Interviewer: The target is a fimbrial assembly protein from Pseudomonas: MIKHCAAVALTVMTVLTGSLTWAAREEHTFEVSVAIPTLAFYVIPAESDWIHRPQRLNWNLSNSTLSSVRKNFDVRHDTSAIEARLEAAPFLSNGTPGDDIALRVSFNGVELSPDIAPRQVLSAQDAAVGKRVMLQIEPVKPDGGYRPGDYSGNVLLLFSARAPGE

The starting nanobody, numbered sequentially along its chain, is: QVQLQESGGGLVQPGGSLRLSCAASGSVSDIDGMGWYRQVPGKERELVATILSDIMMVFADSARGRFTISRGNAKNTVYLQMNNLKPEDTAVYYCWSLDLSPGFRQTWGQGTQVTVSS

The predicted pose of the binder on its target:
């Protein structure tokens, strides 16, 4: 659920033209705000409207494929590289053994795994400046193709900082 | 507005364990993430562990493998299980909450002292 969306107040600069739009006759005010994080280390979504909702992958009827999820994150650490791993191997299940759809998860172009040794996803140099990077969750087509059903699953990411000089 | 109340700090010997708890009250539906920071006197407050919704956890290198973070059933409580504690873990531990909408807003607890000494 999106909390405290920018309040939509109907105020706009009145624009009047001889042929014009409804916007010229209404005042629209959109509250616009941004908070720049002041924390030494953060990994936060660039847009927060999706984080509390199940993410849907779309079935493409024309080529029998399943879409991916792409979400941007703002990432920063004052002094350290940032590493990531998965808590567990992610998949979608329809409840039928053997129908599972494995998921490939990449962060900043780095494919993540549940291995205890995390992978570096952002260098210390880039992390110190801060960077907007992409989380991508892609289905892996099962042998024999996708089977019908209602699928769901969870992805849990674990981030950590790498100690300086490592 | 959110208020945070910590509990569970104290004195423990090296190698011991503590479990910190933090309960949020007030505008708790606005909370997107919760977690823990710590501060040693003379140093800046540093991240220990945070959890954002059900999809993401962030850990400091020093906490990795020894600390776990979890949320309570109502999602307005966060726990930090600290195992194999070391003297360098001695600090004031602050509960932290994050509200991403609209924009970025954070709230801090008053802190709870954790002291690890023999």
């Amino acid at each position: 659920m999106i909390k405290h969306c920018a309040a939509v107040a109907l105020t706009v600069m009145t624009v009047l033209t001889g042929s014009l739009t409804w916007a010229a006759r209404e005042e629209h005010t959109f509250e616009v705000s941004v908070a720049i994080p002041t924390l030494a280390f953060y990994v936060i979504p660039a847009e927060s409207d999706w984080i509390h909702r199940p993410q849907r992958l779309n079935w493409n009827l024309s080529n029998s494929t399943l879409s991916s999820v792409r979400k941007n994150f703002d990432v920063r650490h004052d002094t350290s590289a940032i590493e990531a791993r998965l808590e567990a191997a992610p998949f979608l299940s329809n409840g039928t053994p053997g129908d599972d759809i494995a998921l490939r998860v990449s962060f900043n172009g780095v494919e993540l795994s549940p291995d205890i040794a995390p992978r570096q996803v952002l260098s210390a140099q880039d992390a110190a400046v801060g960077k907007r990077v992409m989380l991508q969750i892609e289905p892996v087509k099962p042998d024999g193709g996708y089977r019908p059903g209602d699928y769901s699953g969870n992805v849990l990411l674990l981030f950590s900082a790498r100690a300086p000089g490592e | 507005q959110v208020q945070l109340q910590e509990s569970g700090g104290g004195l423990v010997q090296p190698g011991g364990s503590l479990r910190l708890s933090c309960a949020a009250s007030g505008s708790v539906s606005d909370i997107d993430g919760m977690g823990w920071y710590r501060q040693v006197p003379g140093k800046e407050r540093e991240l220990v562990a945070t959890i954002l919704s059900d999809i993401m956890m962030v850990f400091a290198d020093s906490a990795r493998g020894r600390f776990t973070i979890s949320r309570g059933n109502a999602k307005n409580t966060v726990y930090l299980q600290m195992n194999n504690l070391k003297p360098e873990d001695t600090a004031v531990y602050y509960c932290w909450s994050l509200d991403l909408s609209p924009g970025f807003r954070q709230t801090w607890g008053q802190g709870t002292q954790v002291t690890v000494s023999s």

Nothing here is measured at the bench; every structure and outcome is a computed prediction.

What happens with glycine in place of the binder's Ile55 and leucine in place of Phe59?

Designer: The mutant is predicted to bind far worse, with no reliable placement on the target. Both residues lie in CDR2 and make backbone hydrogen bonds, to the target's Leu157 and Phe159 respectively. Ile55 also rests against target Trp50 and Ile51. Glycine gives up that side chain and may loosen the backbone, but either substitution could be responsible.

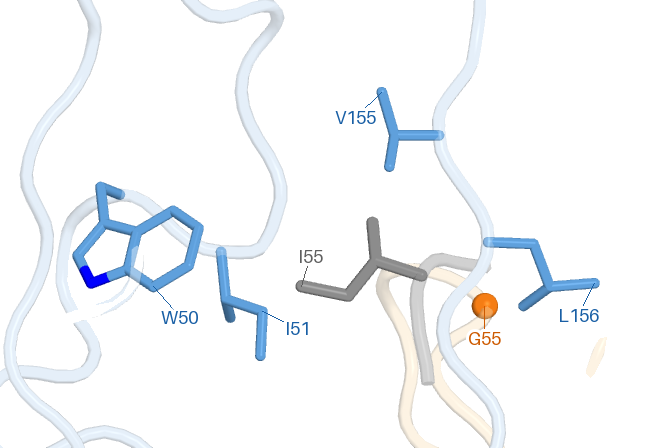
Glycine at 55, overlaid on the parent's pose near target Trp50 and Ile51, with the old side chain gray, the new residue orange and the target blue. In every panel, a dashed line is a polar contact in that particular model; the discussion ignores those that don't recur across predictions.

Interviewer: And leucine in place of Val58, also in CDR2?

Designer: Predicted binding is about the same. Valine sits against the target's Phe41, Val43 and Phe159. Leucine keeps those hydrophobic contacts and reaches Tyr42 to no evident benefit, so the parent sequence stands.

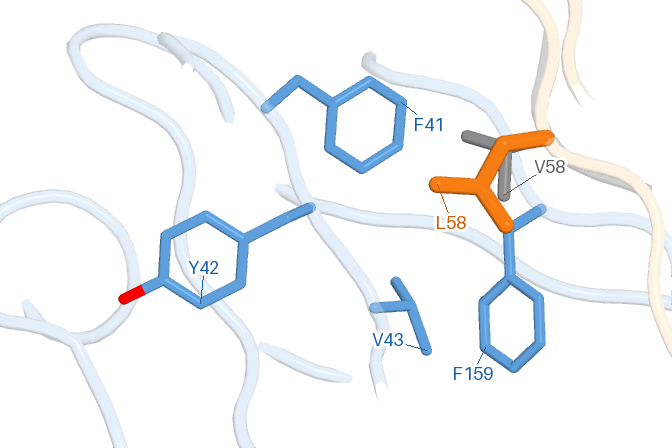
Leucine at 58 beside target Phe41, Tyr42, Val43 and Phe159.

Interviewer: What about glycine in place of Ser53, with isoleucine in place of Met56?

Designer: This CDR2 pair is predicted to bind better and becomes the parent sequence. Ser53 lay against target Ile51, whereas glycine only grazes Ile51 and His52. Ile56 keeps methionine's contacts with target Phe73 and Phe159 and trades Val43 for Leu157. The binder's Phe59 gains target Leu158, while its Leu52 loses Ile51. Isoleucine's branched shape may favor an extended backbone, though the credit cannot be divided.

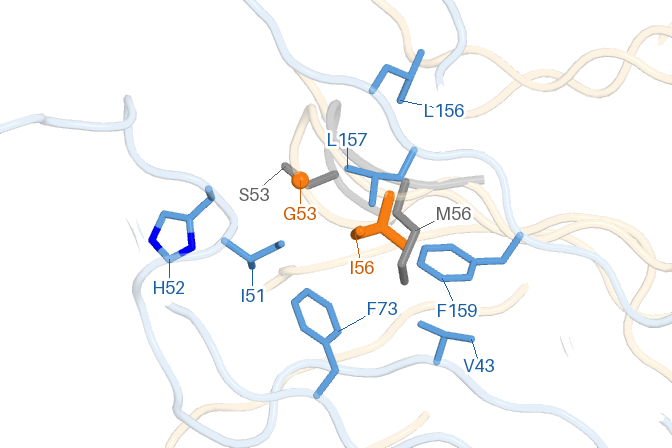
Isoleucine at 56 and glycine at 53 with target Ile51, His52, Phe73, Leu157 and Phe159.

Interviewer: How does tyrosine in place of Leu100, in CDR3, fare?

Designer: It is predicted to bind worse. Tyrosine keeps leucine's contacts with target Pro45 and Ser48, adds hydrogen bonds to both and reaches Ile44. The binder's Asp61 also gains target Ala161. These contacts don't explain the decline.

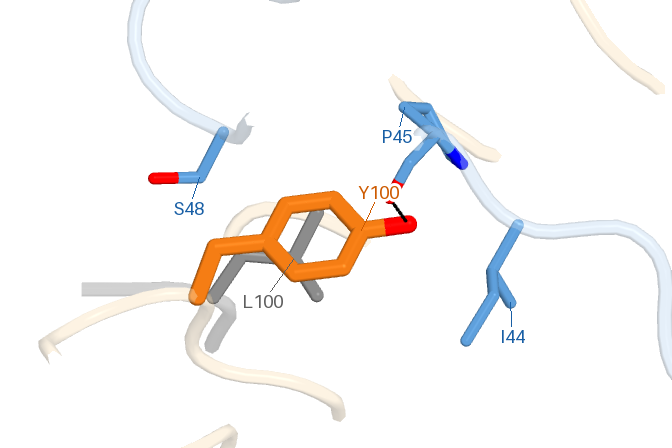
Tyrosine at 100 beside target Ile44, Pro45 and Ser48.

Interviewer: Suppose we put asparagine in place of Asp32 and glutamate in place of Val58?

Designer: Predicted binding is much worse, and the complex is left uncertain. Asp32, in CDR1, touched target Ile51 and hydrogen-bonded to His52. Glutamate would bring a charge among target Phe41, Val43 and Phe159, which is probably costly, though asparagine may contribute.

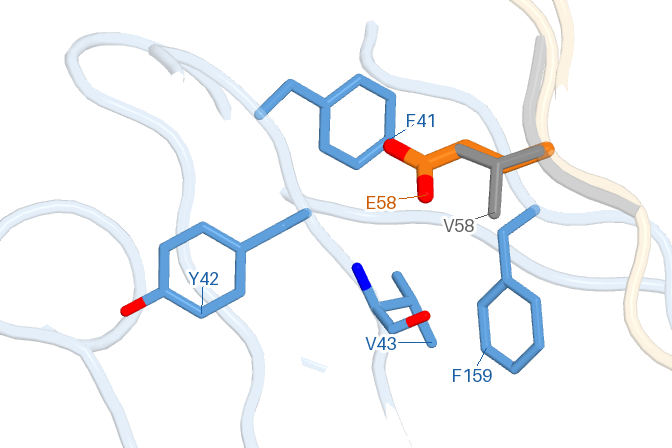
Glutamate at 58, overlaid on the parent's pose near target Phe41, Val43 and Phe159.

Interviewer: What of serine in place of Gly53, plus tyrosine in place of Phe104?

Designer: There is little change in predicted binding, and neither is kept. Serine touches target Ile51 and His52 and hydrogen-bonds to Ile51's backbone. In CDR3, tyrosine keeps phenylalanine's contact with target Ile44 but loses Pro37. The binder's Ile55 and Met57 lose target Trp50 and Leu158, respectively. Gains and losses may cancel.

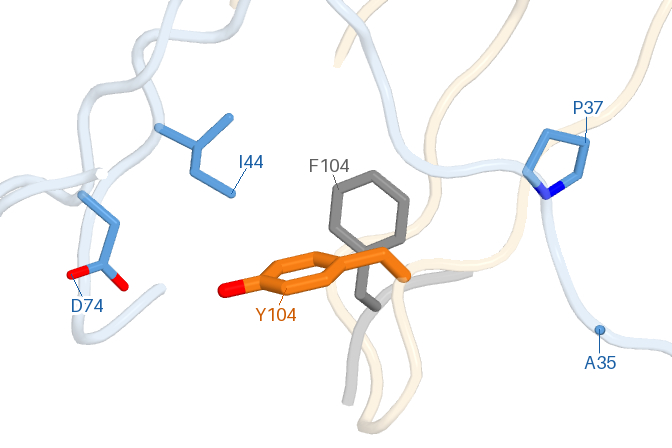
Tyrosine at 104 with target Ala35, Pro37 and Ile44.

Interviewer: And tyrosine in place of Val58?

Designer: That mutant is expected to bind far worse, with no convincing docked arrangement. Since leucine was tolerated, the space by target Phe41, Val43 and Phe159 probably suits an aliphatic side chain better than a large ring with a hydroxyl.

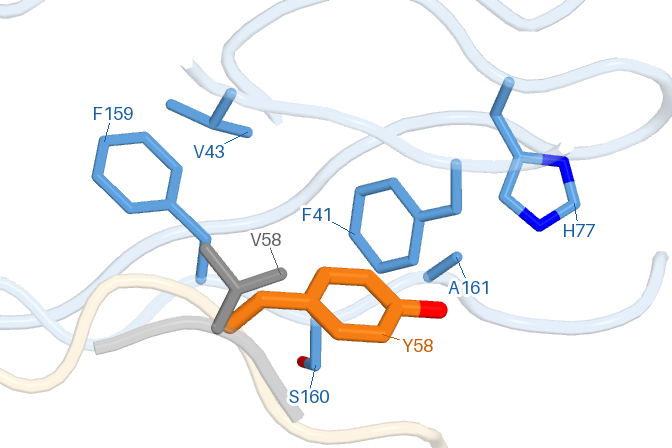
Tyrosine at 58, overlaid on the parent's pose near target Phe41, Val43 and Phe159.

Interviewer: What does threonine in place of Ile56 do?

Designer: It makes predicted binding far worse, and the model cannot place the binder with confidence. Threonine is branched like isoleucine, but smaller and polar. Shape alone seems insufficient against the target's hydrophobic Phe73, Leu157 and Phe159.

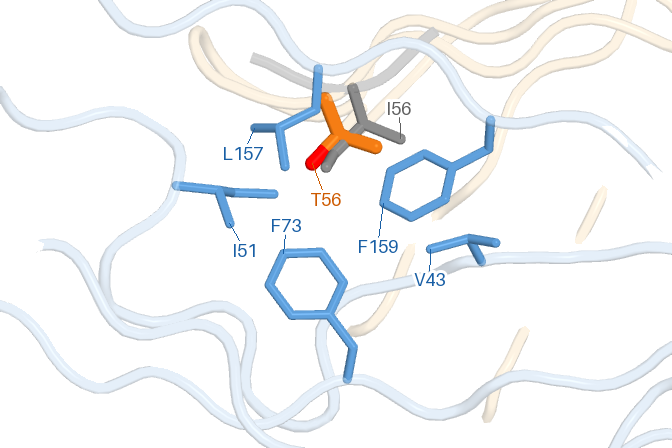
Threonine at 56 with target Phe73, Leu157 and Phe159.

Interviewer: How about arginine in place of Ile56, with asparagine in place of Asp32?

Designer: The pair is predicted to bind much worse, with no dependable pose. Arginine would push a long, charged side chain toward target Phe73 and Phe159, a likely mismatch. Asparagine might disturb the hydrogen bond to target His52, but its share is unknown.

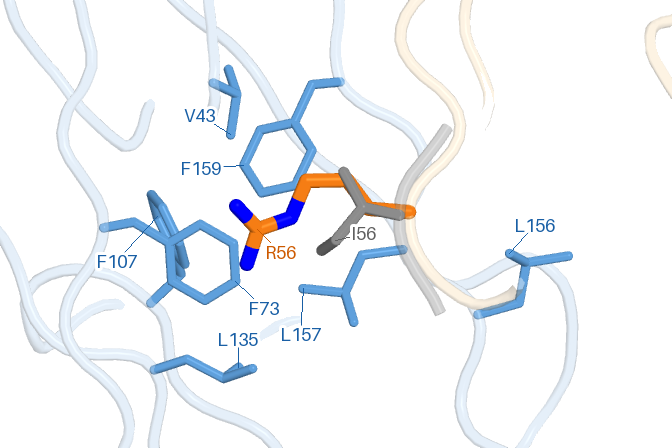
Arginine at 56, overlaid on the parent's pose near target Phe73, Leu157 and Phe159.

Interviewer: And threonine in place of Ile56 alongside tyrosine in place of Phe59?

Designer: Far worse binding is predicted, without a clear complex. Phe59 lay against target Leu158 and bonded to Phe159 through its backbone. Threonine alone causes such a drop, so we learn little about tyrosine.

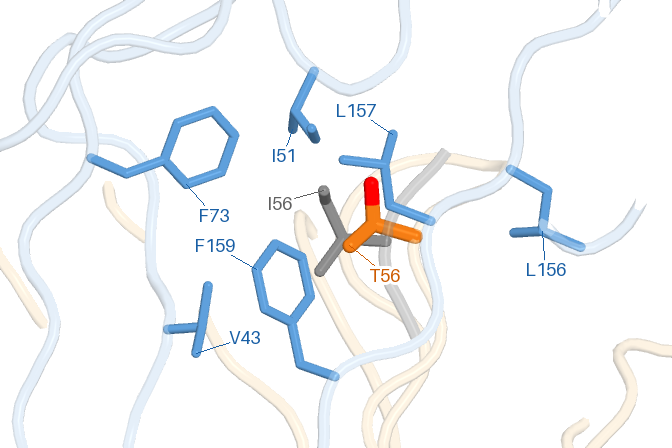
Threonine at 56, overlaid on the parent's pose near target Val43, Phe73 and Phe159.

Interviewer: What about valine in place of Gln106, in CDR3?

Designer: It is predicted to bind far worse. Glutamine only brushes target Leu39, and valine makes no consistent contact. So small a loss doesn't explain the size of the effect.

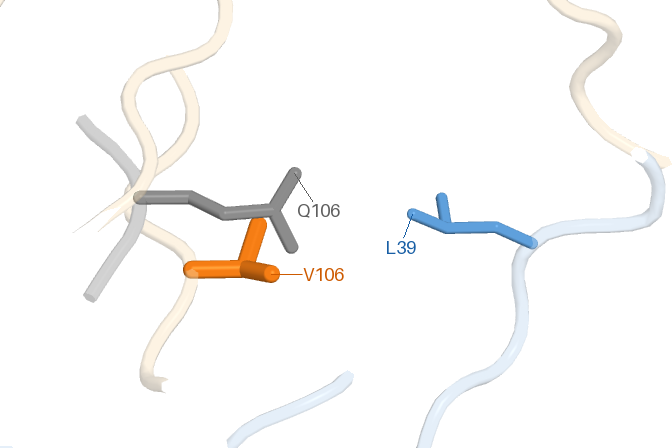
Valine at 106 and target Leu39.

Interviewer: Take glutamine in place of Ile55 and lysine in place of Gln106.

Designer: Together they are expected to bind much worse, and the binder's position becomes doubtful. Glutamine would put a polar amide against target Trp50 and Ile51, and lysine a charge near Leu39. Either could do the damage.

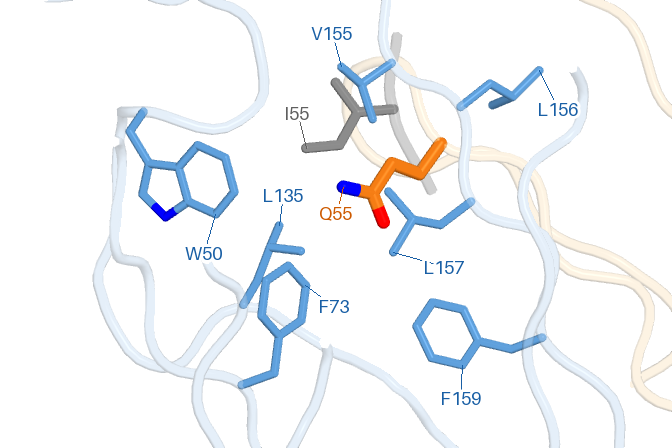
Glutamine at 55, overlaid on the parent's pose near target Trp50, Val155 and Leu157.

Interviewer: And asparagine in place of Asp30, with threonine in place of Ile56?

Designer: Predicted binding is far worse, again with no trustworthy pose. Asp30, in CDR1, had no lasting contact with the target. Threonine's likely mismatch with target Phe73 and Phe159 is explanation enough.

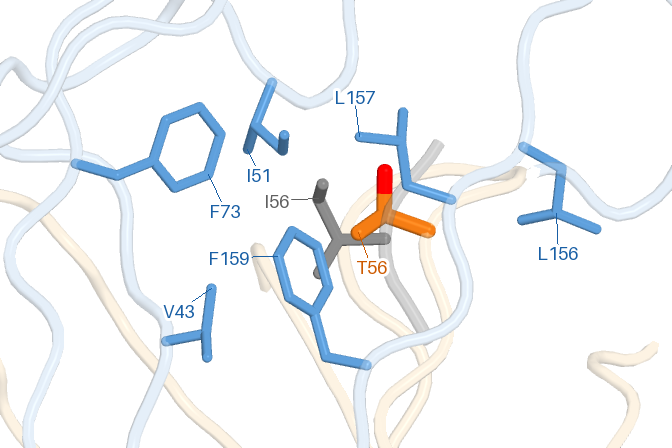
Threonine at 56, overlaid on the parent's pose near target Phe73, Leu157 and Phe159.

Interviewer: What happens with histidine in place of Arg105?

Designer: Predicted binding is essentially unchanged, and the parent sequence stays. Neither side chain at this CDR3 position steadily touches the target, which probably explains the tolerance.

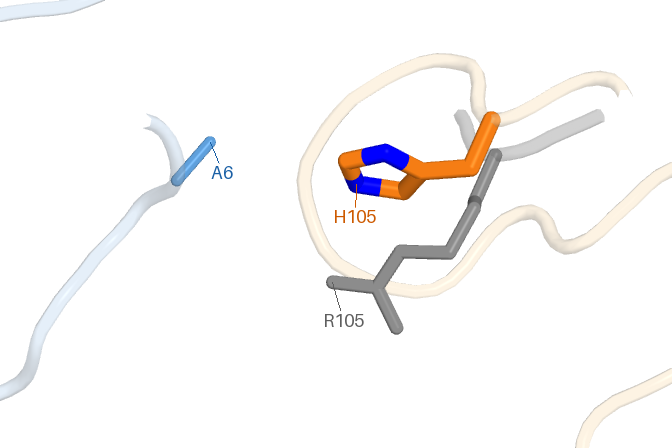
Histidine at 105 and target Ala6.

Interviewer: And leucine in place of Ile55?

Designer: This mutant is predicted to bind better and is the new parent sequence. Leucine keeps the contacts with target Trp50 and Ile51 and the backbone bond to Leu157. It also nestles against Val155 and Leu157, while the binder's Ile56 loses its contact with Leu157. Branching farther from the backbone may let leucine fill this hydrophobic patch more fully.

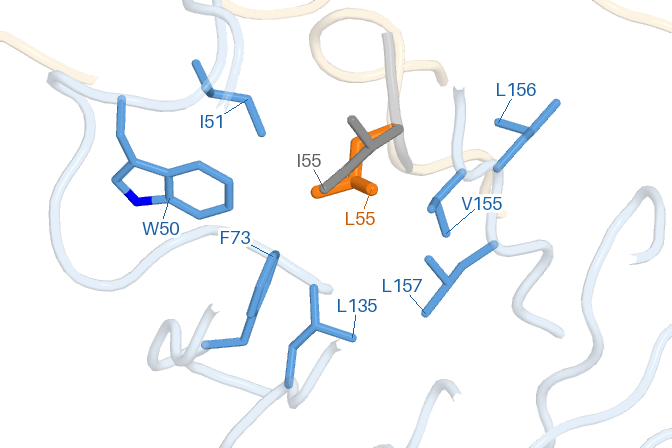
Leucine at 55 among target Trp50, Ile51, Val155 and Leu157.

Interviewer: What about asparagine in place of Met57, in CDR2?

Designer: The prediction is much worse binding. The backbone hydrogen bonds to target Leu157 and Phe159 survive, but methionine's contacts with Leu156 and Leu158 vanish. Backbone pairing apparently needs hydrophobic support, which a short, polar side chain cannot give.

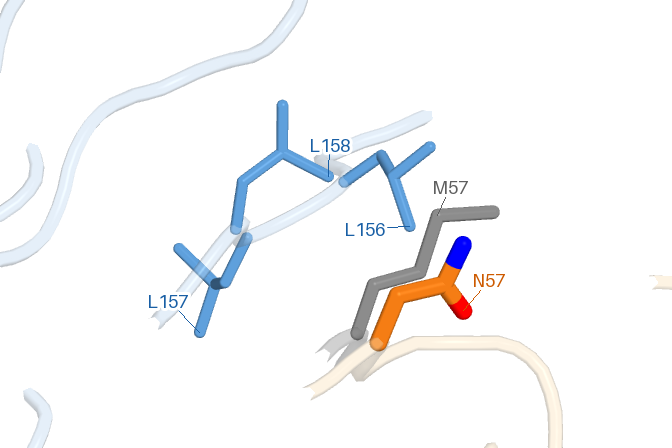
Asparagine at 57 beside target Leu156, Leu157 and Leu158.

Interviewer: And isoleucine in place of Met57, with leucine in place of Val58?

Designer: The pair is predicted to bind better, and both are kept. Ile57 preserves the contacts with target Leu156 and Leu158 and both backbone bonds. Leu58 adds target Tyr42 to Phe41, Val43 and Phe159. Leucine alone made little difference in an earlier parent sequence, hinting that isoleucine's preference for strands helps, but isoleucine is never tried alone.

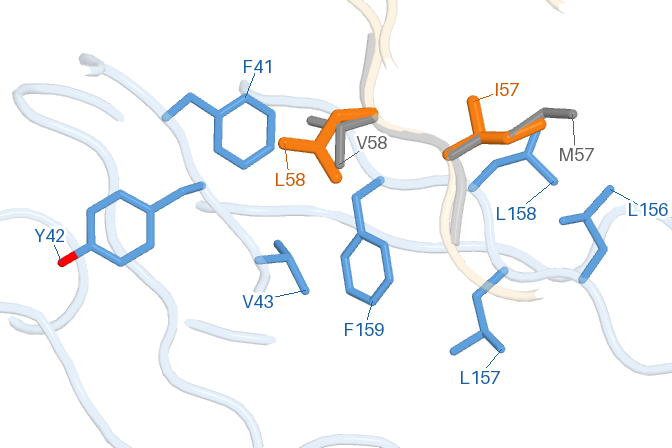
Isoleucine at 57 and leucine at 58 with target Phe41, Tyr42, Val43, Leu156, Leu158 and Phe159.

Interviewer: Which design comes out best overall?

Designer: That last mutant, carrying Gly53, Leu55, Ile56, Ile57 and Leu58. It is predicted to bind far better than the starting nanobody, with a confidently modelled interface. Its sequence is: QVQLQESGGGLVQPGGSLRLSCAASGSVSDIDGMGWYRQVPGKERELVATILGDLIILFADSARGRFTISRGNAKNTVYLQMNNLKPEDTAVYYCWSLDLSPGFRQTWGQGTQVTVSS

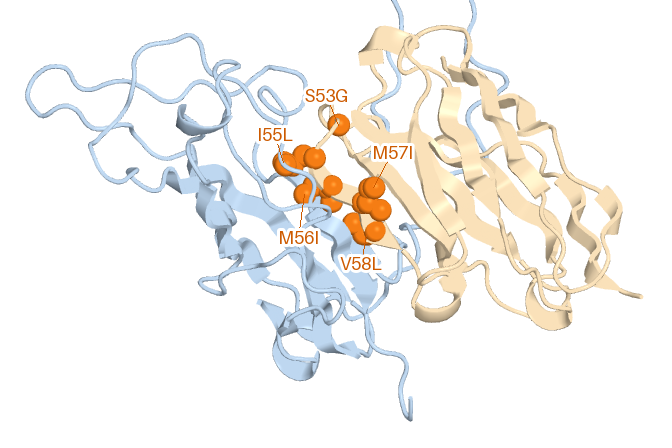
The final complex, with the target pale blue, the binder pale orange and side chains that differ from the start as orange spheres.

Interviewer: So what does this target want from a binder?

Designer: The predictions favor a hydrophobic CDR2 running like an extra strand beside the target's Leu157 to Phe159, with backbone hydrogen bonds from binder positions 55, 57 and 59. They favor leucine at 55 against target Trp50, Ile51 and Val155, and isoleucine at 56 against Phe73 and Phe159. Position 57 wants isoleucine or methionine over target Leu156 and Leu158, and 58 wants valine or leucine by Phe41 and Val43.

Around that core, the best model keeps the binder's Phe59 on target Leu158, Asp32 hydrogen-bonded to target His52, and framework Arg64 in a salt bridge with target Glu83. In CDR3, the predictions favor leucine over tyrosine at 100 and glutamine over valine at 106, while 105 tolerates histidine.

Avoid polar or charged side chains from 55 to 58, tyrosine at 58 and probably glycine at 55. The clearest warnings come from the single substitutions: threonine at 56, asparagine at 57 and tyrosine at 58.